A small protein face can ask a binder for opposite things within a few ångströms. This one sets a cluster of acidic side chains beside a few basic ones, with a strand near the chain's end that offers greasy patches and exposed backbone. A binder has to place positive charge, negative charge and nonpolar bulk each in its own spot, because a side chain that suits one patch may be repelled by the next.

The target is an HTH cro/C1-type domain-containing protein from Desulforamulus, a member of a fold family best known for binding DNA. The binder is an antibody Fv, with a heavy and a light chain. Every structure and outcome here is computed, not measured, and any of them could be mistaken.

Target sequence: MVMQLRSLLKHIVDDRGLSIQQVAKDIDYDINAVEELYYDEMDCYPRELVAKLCTYLGIPVSDLFGLEGE

Starting design, heavy and light chains: VH: QVQLVQSGAEVKKPGASVKVSCKASGYNFRDHRINWVRQATGQGLEWMGGMAPYNGKAGYAQKFQGRVTMTTNTAISTAYMELSSLRSEDTAVYYCVRKAPKYRGKGVLYYYDPWGQGTLVTVSS VL: QSVLTQPPSASGTPGQRVTISCSGSSSNIGSGLVSWYQQLPGTAPKLLIYSNSNRPSGVPDRFSGSKSGTSASLAIGGLQSEDEADYYCAATPSNNRHVLVFGGGTRLTVL

The predicted pose of the binder on its target:
């Protein structure tokens, strides 16, 4: 069985009380792309977006994503 | 408490259109996809499509492509399914259902809950 | 005409364990995640099992799900008269996470 890769960005951002509009502004990245990842609707992940988010949030890449299929 | 409450039963003639509403409460409407599933009398469940409220993008089962439109009004937390060019075979109960995440440690699982109560659409001449 | 195949009916007596099968293909059950729904007469479907084997809060532990290869199974232990219902499997294929395909349903009769 192939597990499904899912974005955990919403969970992280909401838990910290951040708005996605502020996150997109602070990392200087297209709000539509950040929003797409936030809602777990993005199918292809840009390297720059992932790097900026992990740097901004102070998390490893492994915290940004989870697997569905357990 | 999360609820989906649907509009009332409809009777339509062949060739007409129907628009069923699904009002959500108990969660942030933009957060989760809404799916539509129908069930003809005495028959099984059939997925029609789903849509993401935050951007309004929808995907439809091929069988309904060209006849179905799924939209939202986020200001009132309501999803809509419109089916056009109705035929007698479209007589069914139409359900909306939320697709939601459950976070578990560093993982996530998705589930379909709750379902709306259903809307009977009868197509008869 | 359903994508997933279920027996049209099943039966048991109170206290028995019954199993409802759901047969698919490599493109749905084999590659994806299975859920199960209970539909009591005249009501909307209710989630029983999601992601192959997980029970939501409020579903008794006598309901269990499993998946092997291209098939899935719902087991109902300690059968009760209120379990008389239609049961549907569904799958979300791995190559399109937004799709839900259903089995034809199994009518469970409790004798």
């Amino acid at each position: 069985m192939v597990m499904q890769l899912r974005s955990l960005l919403k969970h992280i951002v909401d838990d910290r009380g951040l708005s996605i509009q502020q996150v997109a502004k602070d990392i200087d990245y297209d709000i539509n792309a950040v929003e797409e990842l936030y809602y777990d609707e993005m199918d292809c992940y840009p390297r720059e977006l992932v790097a900026k988010l992990c740097t901004y949030l102070g998390i490893p890449v492994s915290d940004l994503f989870g697997l569905e299929g357990e | 408490q999360v609820q989906l409450v649907q509009s009332g039963a409809e009777v339509k003639k062949p060739g007409a259109s129907v628009k069923v509403s699904c009002k959500a409460s108990g969660y942030n409407f933009r957060d989760h996809r809404i799916n539509w599933v129908r069930q003809a009398t005495g028959q099984g469940l059939e997925w029609m499509g789903g849509m993401a409220p935050y951007n309004g993008k929808a995907g439809y089962a091929q069988k309904f492509q060209g006849r179905v439109t799924m939209t939202t009004n986020t200001a009132i937390s309501t999803a809509y399914m419109e089916l056009s060019s109705l035929r007698s075979e479209d007589t069914a109960v139409y359900y909306c259902v939320r697709k939601a995440p459950k976070y578990r440690g560093k993982g996530v699982l998705y589930y379909y809950d709750p379902w709306g109560q259903g809307t009977l659409v009868t197509v008869s001449s | 005409q359903s994508v997933l195949t279920q027996p049209p009916s099943a039966s048991g007596t109170p206290g028995q364990r019954v199993t409802i099968s759901c047969s698919g293909s490599s493109s749905n059950i084999g590659s994806g995640l299975v859920s199960w729904y209970q539909q009591l007469p005249g009501t909307a479907p209710k989630l029983l099992i999601y992601s192959n084997s997980n029970r939501p809060s409020g579903v008794p532990d006598r309901f269990s799900g499993s998946k092997s290869g291209t098939s899935a199974s719902l087991a109902i232990g300690g059968l009760q008269s209120e379990d008389e219902a239609d049961y549907y499997c569904a799958a979300t294929p791995s190559n399109n996470r937004h799709v839900l395909v259903f089995g034809g349903g199994t009518r469970l009769t409790v004798l």

Residues are numbered sequentially along each chain, not by an antibody scheme. In the starting model, heavy R30, D31 and R33 form salt bridges with the target's E35, K10 and E41. Heavy Y54 lies against E35, Y39 and E41. The long third heavy loop runs along the target's end strand, F65 to E68, while light L33 and R97 cover its M1 and its acidic D40 to D43 stretch.

### Mutant 1: heavy G107V

Relative to the starting design, would heavy G107V, in the third heavy loop, be expected to raise or lower binding to the target?

Raise it, most likely, so V107 is carried forward. G107 has no side chain and only grazes the target's L8, G66 and L67. V107 packs against G69, and its neighbors K106 and V108 now pair backbone to backbone with L67. Some contacts go, including V108 against L8. A likely reason for the gain is the nonpolar surface that glycine lacked.

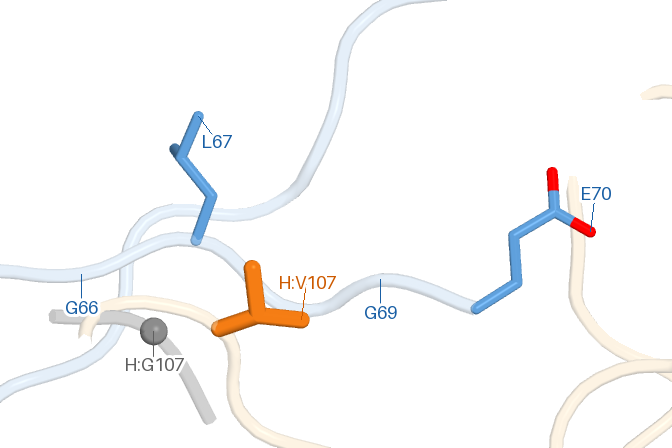
Heavy G107V with the target's G66, L67, G69 and E70; the old side chain is gray, the new one orange and the target's residues blue. In every panel, a dashed line is a polar contact in that particular model; a bond that most other predictions lack is treated as absent in the text.

### Mutant 2: heavy R30I

Could you tell me how binding shifts, if at all, when the first heavy loop carries R30I?

It hardly shifts, by prediction, and the working design keeps R30. The arginine forms a salt bridge with the target's E35; the isoleucine gives that up and packs on Y39 instead. Perhaps the nonpolar contact roughly repays the lost charge pair.

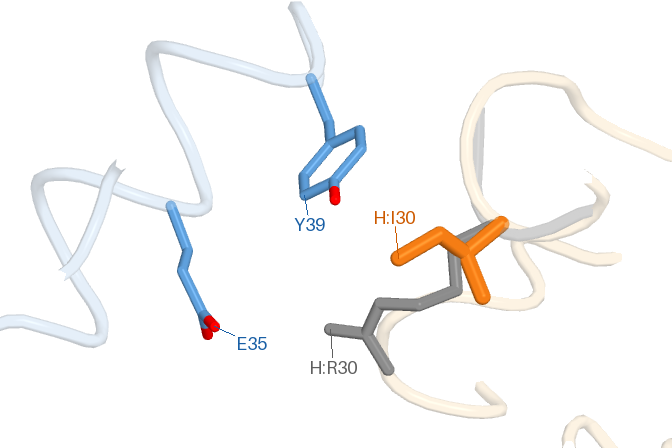
Heavy R30I with the target's E35 and Y39.

### Mutant 3: light N95Q

Rate light N95Q, in the third light loop: helps, hurts, or neutral?

Neutral, as modelled, so N95 stays. Neither side chain has a lasting contact with the target. The two are also chemically alike, both uncharged amides, with glutamine slightly longer. Light L33 picks up contact with M1, but the predicted ranking barely responds.

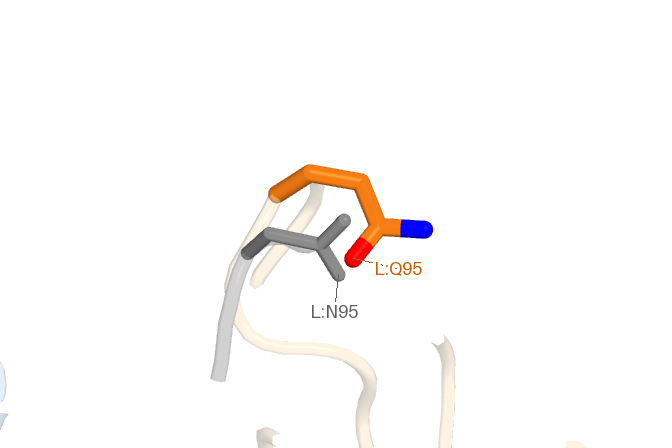
Light N95Q, with no target residue close enough to be drawn.

### Mutant 4: heavy K106R/V108A

How would you describe the impact on binding of heavy K106R/V108A, two replacements in the third heavy loop?

Strongly negative, most likely, and neither is kept. R106 preserves much of what K106 does: the salt bridge with the target's D63, the H-bond to the backbone of S62 and the backbone pairing with L67. It loses the packing on L8. A108 still pairs through its backbone with L67 and G69, but no longer packs on R6. Lost side-chain packing may explain the drop, though the pair can't show which replacement matters more.

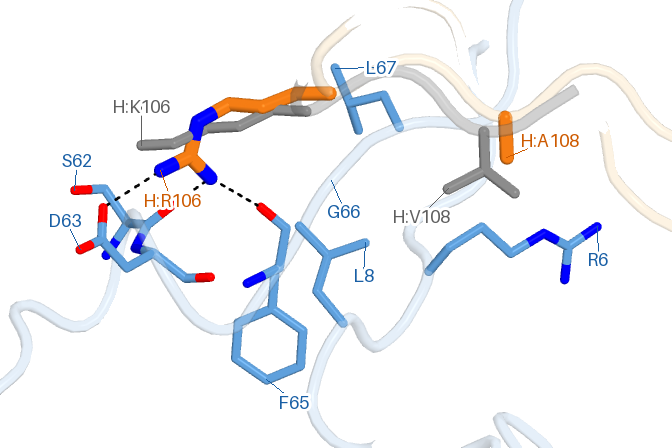
Heavy K106R/V108A with the target's R6, L8, S62, D63, F65, G66 and L67.

### Mutant 5: heavy R33N/light N52H

Would heavy R33N/light N52H, one replacement in the first heavy loop and one in the second light loop, be a step backward for this binder?

Yes, predicted binding worsens, and the working design is unchanged. Heavy R33 has a salt bridge with the target's E41, where N33 manages only an H-bond. Light N52 has an H-bond to E70, where H52 packs instead. Losing a positive charge opposite E41 is a plausible cause, but the two replacements are not separated.

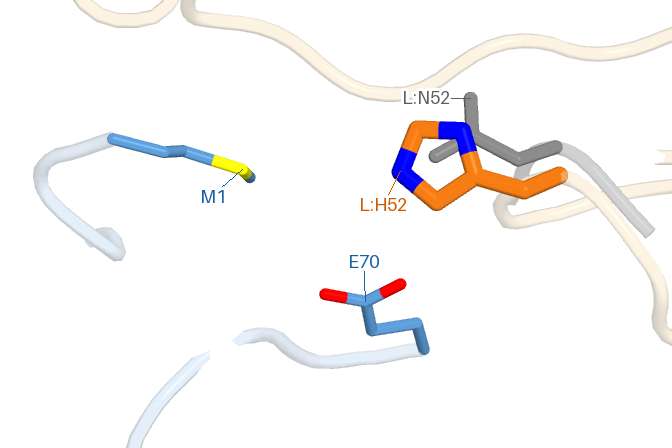
Light N52H with the target's M1 and E70.

### Mutant 6: heavy Y54R/light S31I

Relative to the working design, would heavy Y54R/light S31I, in the second heavy and first light loops, be expected to raise or lower binding to the target?

Lower it, most likely, and by a wide margin; both are dropped. Y54 lies across the target's E35, E36, Y39 and E41. R54 keeps some of that packing and adds salt bridges with E35 and E41, yet heavy R33 loses its own with E41. The two arginines may be competing for one acid. Light position 31 only brushes M1 before and after, but its share of the loss remains untested.

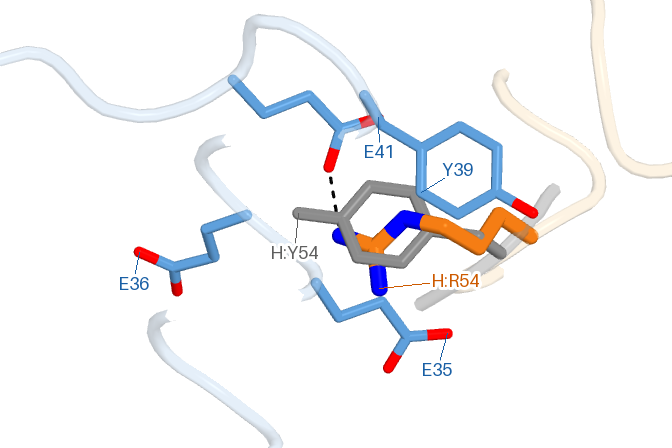
Heavy Y54R with the target's E35, E36, Y39 and E41.

### Mutant 7: light L33W

How would binding shift, if at all, with light L33W in the first light loop?

It shifts upward in the prediction, and W33 joins the working design. L33 packs on the target's E68 and G69. W33 reaches M1 and E70 as well, and adds an H-bond to E68. Tryptophan's larger aromatic surface, with a polar group on its ring, probably suits this mixed patch better than leucine.

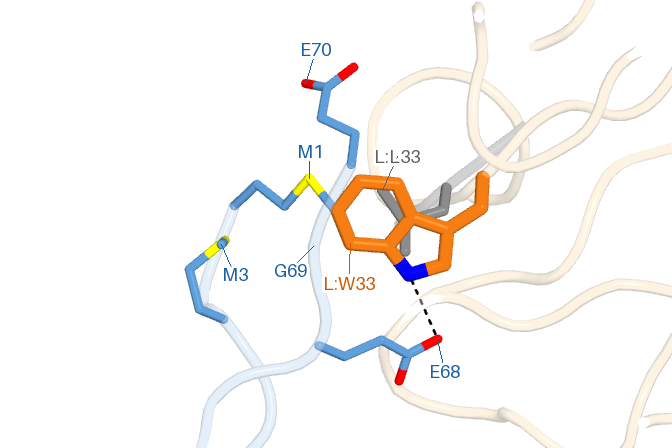
Light L33W with the target's M1, M3, E68, G69 and E70.

### Mutant 8: heavy D31R/K106H

Rate heavy D31R/K106H, in the first and third heavy loops: helps, hurts, or neutral?

It hurts, and badly, according to the model, so D31 and K106 stay. D31 has a salt bridge with the target's K10; R31 turns to D14, Y38 and Y39 instead. H106 keeps the H-bond to the backbone of S62 but swaps the salt bridge with D63 for an H-bond, and its packing on L8 goes. Reversing the charge beside K10 is a likely problem, though K106H may contribute.

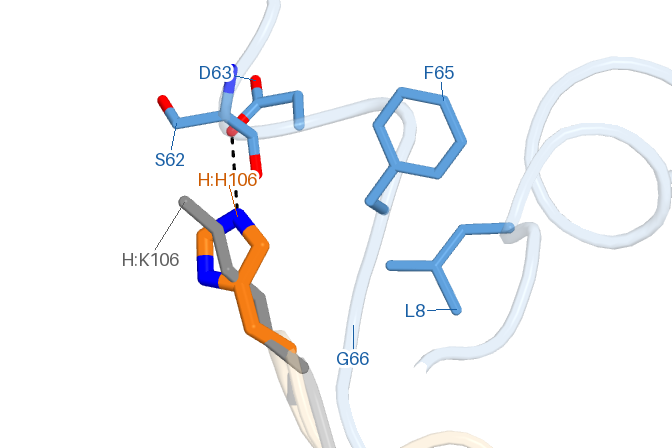
Heavy K106H with the target's L8, S62, D63, F65 and G66.

### Mutant 9: heavy Y110E

How would you describe the impact on binding of heavy Y110E, late in the third heavy loop?

Positive, most likely, and E110 is carried forward. Y110 packs on the target's R6 and E68 and has an H-bond to D40. E110 gives up the last two contacts, keeps its packing on R6 and adds a salt bridge there. It also sits near E68, which has the same charge. The gain suggests that pairing with R6 outweighs that repulsion.

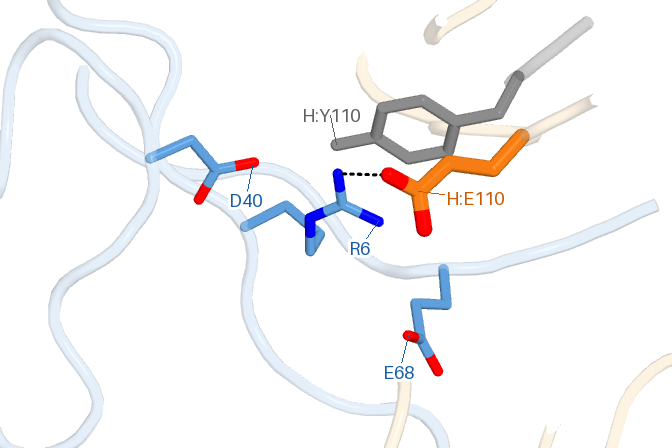
Heavy Y110E with the target's R6, D40 and E68.

### Mutant 10: heavy R30K/E110D

Would heavy R30K/E110D, which shortens one basic and one acidic side chain, be a step backward for this binder?

No, a step forward by prediction, and both replacements are kept. K30 still packs on the target's Y39 but lacks R30's salt bridge with E35. D110 holds the salt bridge with R6 without the packing. Light R97 also loses contacts with R6 and D40. The listed contacts shrink, so they don't explain the gain, and the pair hides which replacement brings it.

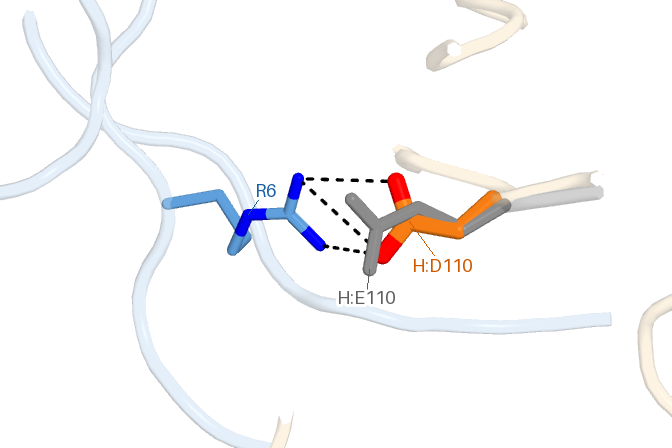
Heavy E110D with the target's R6.

### Mutant 11: heavy R104Y

Relative to the working design, would heavy R104Y, in the third heavy loop, be expected to raise or lower binding to the target?

Lower it, most likely, so R104 stays. The arginine has only a glancing contact with the target's E70, and the tyrosine has no steady contact at all. Heavy L109 gains packing on G69, which evidently doesn't compensate in the prediction. Removing a positive charge near an acid may be part of the cost.

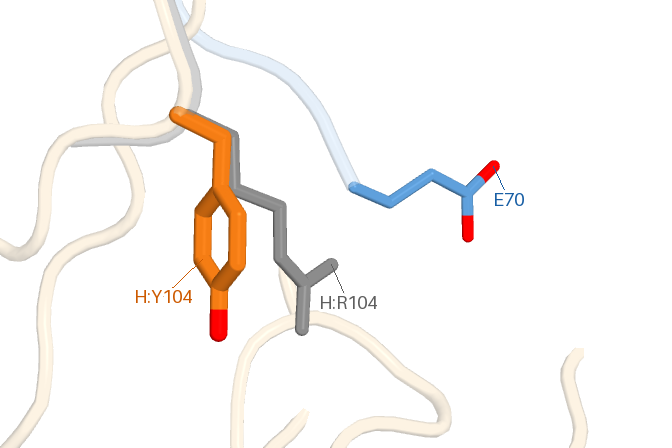
Heavy R104Y with the target's E70.

### Mutant 12: light R97Y

Could you say how binding shifts, if at all, with light R97Y in the third light loop?

It shifts sharply downward in the prediction, and R97 remains. At first sight the contacts look no poorer: Y97 keeps the H-bond to the backbone of the target's D40 and packs on Q4 and R6. What it lacks is positive charge. With D40, E41 and D43 close by, that loss is a reasonable suspect, even though R97 also sits near the like-charged R6.

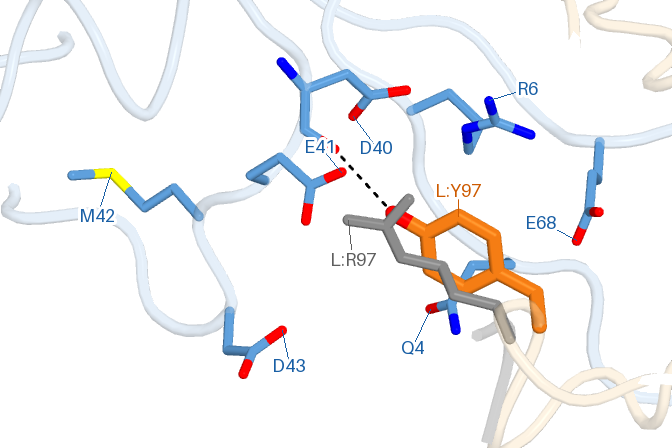
Light R97Y with the target's Q4, R6, D40, E41, M42, D43 and E68.

### Mutant 13: heavy V108P

Rate heavy V108P, in the middle of the third heavy loop: helps, hurts, or neutral?

It hurts, with a large predicted loss, so V108 stays. Both side chains pack on the target's R6. The difference is in the backbone: V108 pairs with L67 and G69, and P108 with neither. K106 loses its backbone pairing with L67 too. Proline's ring restricts the backbone, which likely spoils this strand-like contact.

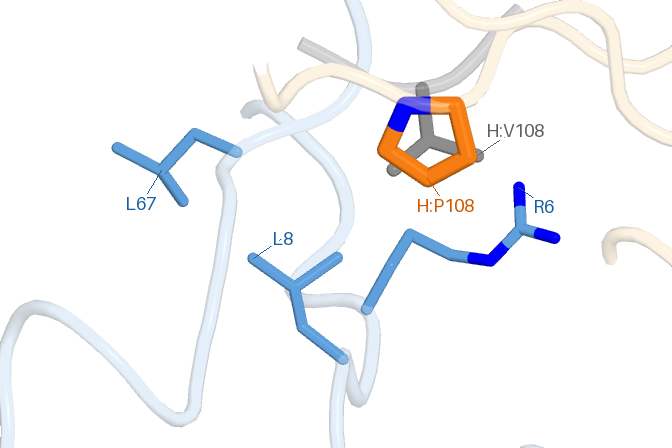
Heavy V108P with the target's R6, L8 and L67.

### Mutant 14: heavy L109R

How would you describe the impact on binding of heavy L109R, one position further along that loop?

Strongly negative, most likely, and L109 is retained. The leucine packs on the target's E70. For the arginine, the model settles on no trustworthy placement, so there are no new contacts to interpret. Swapping a nonpolar side chain for a long charged one seems poorly tolerated here, but the contacts can't say why.

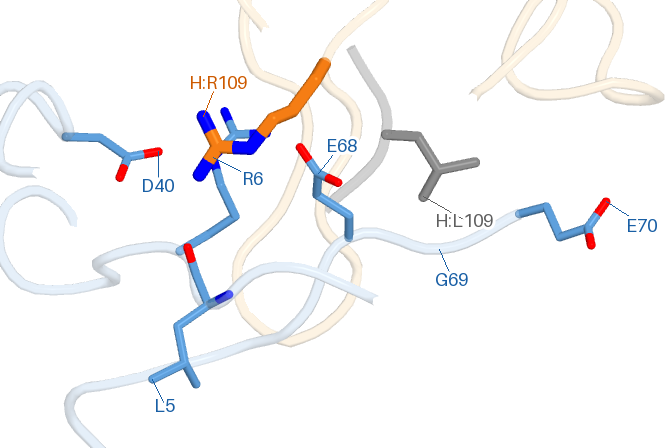
Heavy L109R laid onto the earlier design's pose, with the target's L5, R6, D40, E68, G69 and E70.

### Mutant 15: heavy K30L

Would heavy K30L, back in the first heavy loop, be a step backward for this binder?

No, more like standing still in the prediction, and K30 stays. Lysine and leucine both pack on the target's Y39, and no other contact changes. That shared packing may be why the charge seems to matter little.

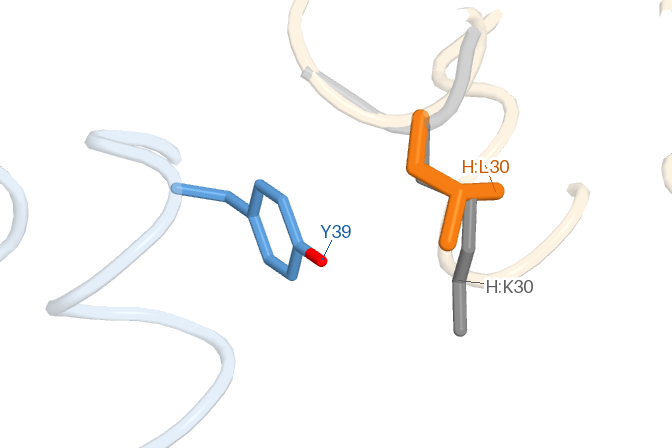
Heavy K30L with the target's Y39.

### Mutant 16: heavy D31P/L109V

Relative to the working design, would heavy D31P/L109V, in the first and third heavy loops, be expected to raise or lower binding to the target?

Lower it, most likely, and by a lot; neither is kept. P31 packs on the target's K10 and Y39 but has no charge to pair with K10. V109 still packs on E70, with a smaller side chain. The lost salt bridge is a likely contributor, but the replacements were made together.

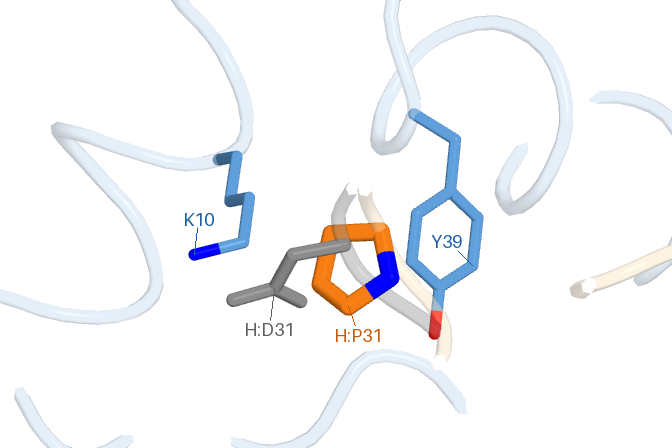
Heavy D31P with the target's K10 and Y39.

### The final design

The best design overall is the one standing after heavy R30K/E110D. It carries heavy R30K, G107V and Y110D (reached through E110) and light L33W, and is predicted to bind far better than the start.

Final design, heavy and light chains: VH: QVQLVQSGAEVKKPGASVKVSCKASGYNFKDHRINWVRQATGQGLEWMGGMAPYNGKAGYAQKFQGRVTMTTNTAISTAYMELSSLRSEDTAVYYCVRKAPKYRGKVVLDYYDPWGQGTLVTVSS VL: QSVLTQPPSASGTPGQRVTISCSGSSSNIGSGWVSWYQQLPGTAPKLLIYSNSNRPSGVPDRFSGSKSGTSASLAIGGLQSEDEADYYCAATPSNNRHVLVFGGGTRLTVL

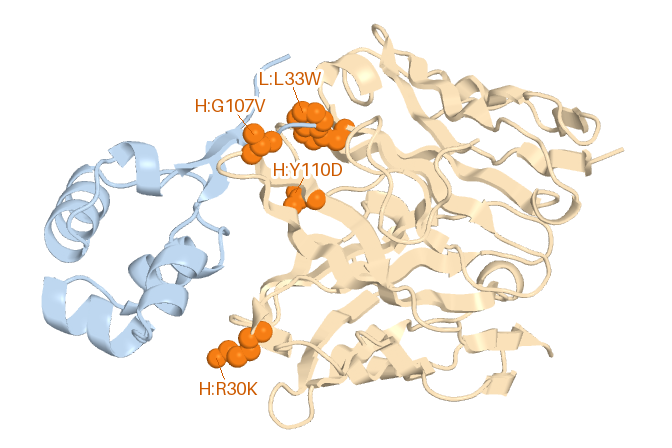
The whole final complex, target pale blue and binder pale orange, with the side chains that differ from the start as orange spheres.

### What this target wants from a binder

The predictions favor matching charge patch by patch. Against the target's R6, an acid at heavy 110 looks better than tyrosine; aspartate may improve on glutamate, but it arrived with R30K. Opposite K10, heavy D31 is worth keeping, since both mutants that lose it fall far, each with a second replacement. Near the acidic E41 and D40, heavy R33 and light R97 appear to earn their places. The case is clearer for R97, which was tested alone. Heavy R104, near E70, also beats tyrosine.

Along the end strand, the third heavy loop needs nonpolar side chains and a free backbone. Valine at 107 helps, and proline at 108 is best avoided. Leucine at 109 should not become arginine; valine there is doubtful, having been tried only alongside D31P. Heavy K106 combines charge with packing, and neither arginine nor histidine matches it, though both came in pairs. Light 33 favors the broad, aromatic tryptophan over leucine.

Heavy Y54 is probably best left as an aromatic, as arginine there coincides with a large loss, again in a pair. More freedom exists at heavy 30, where isoleucine in place of arginine and leucine in place of lysine change little, and at light 95, which touches nothing. The main thing to avoid is adding or removing charge without checking which patch it faces.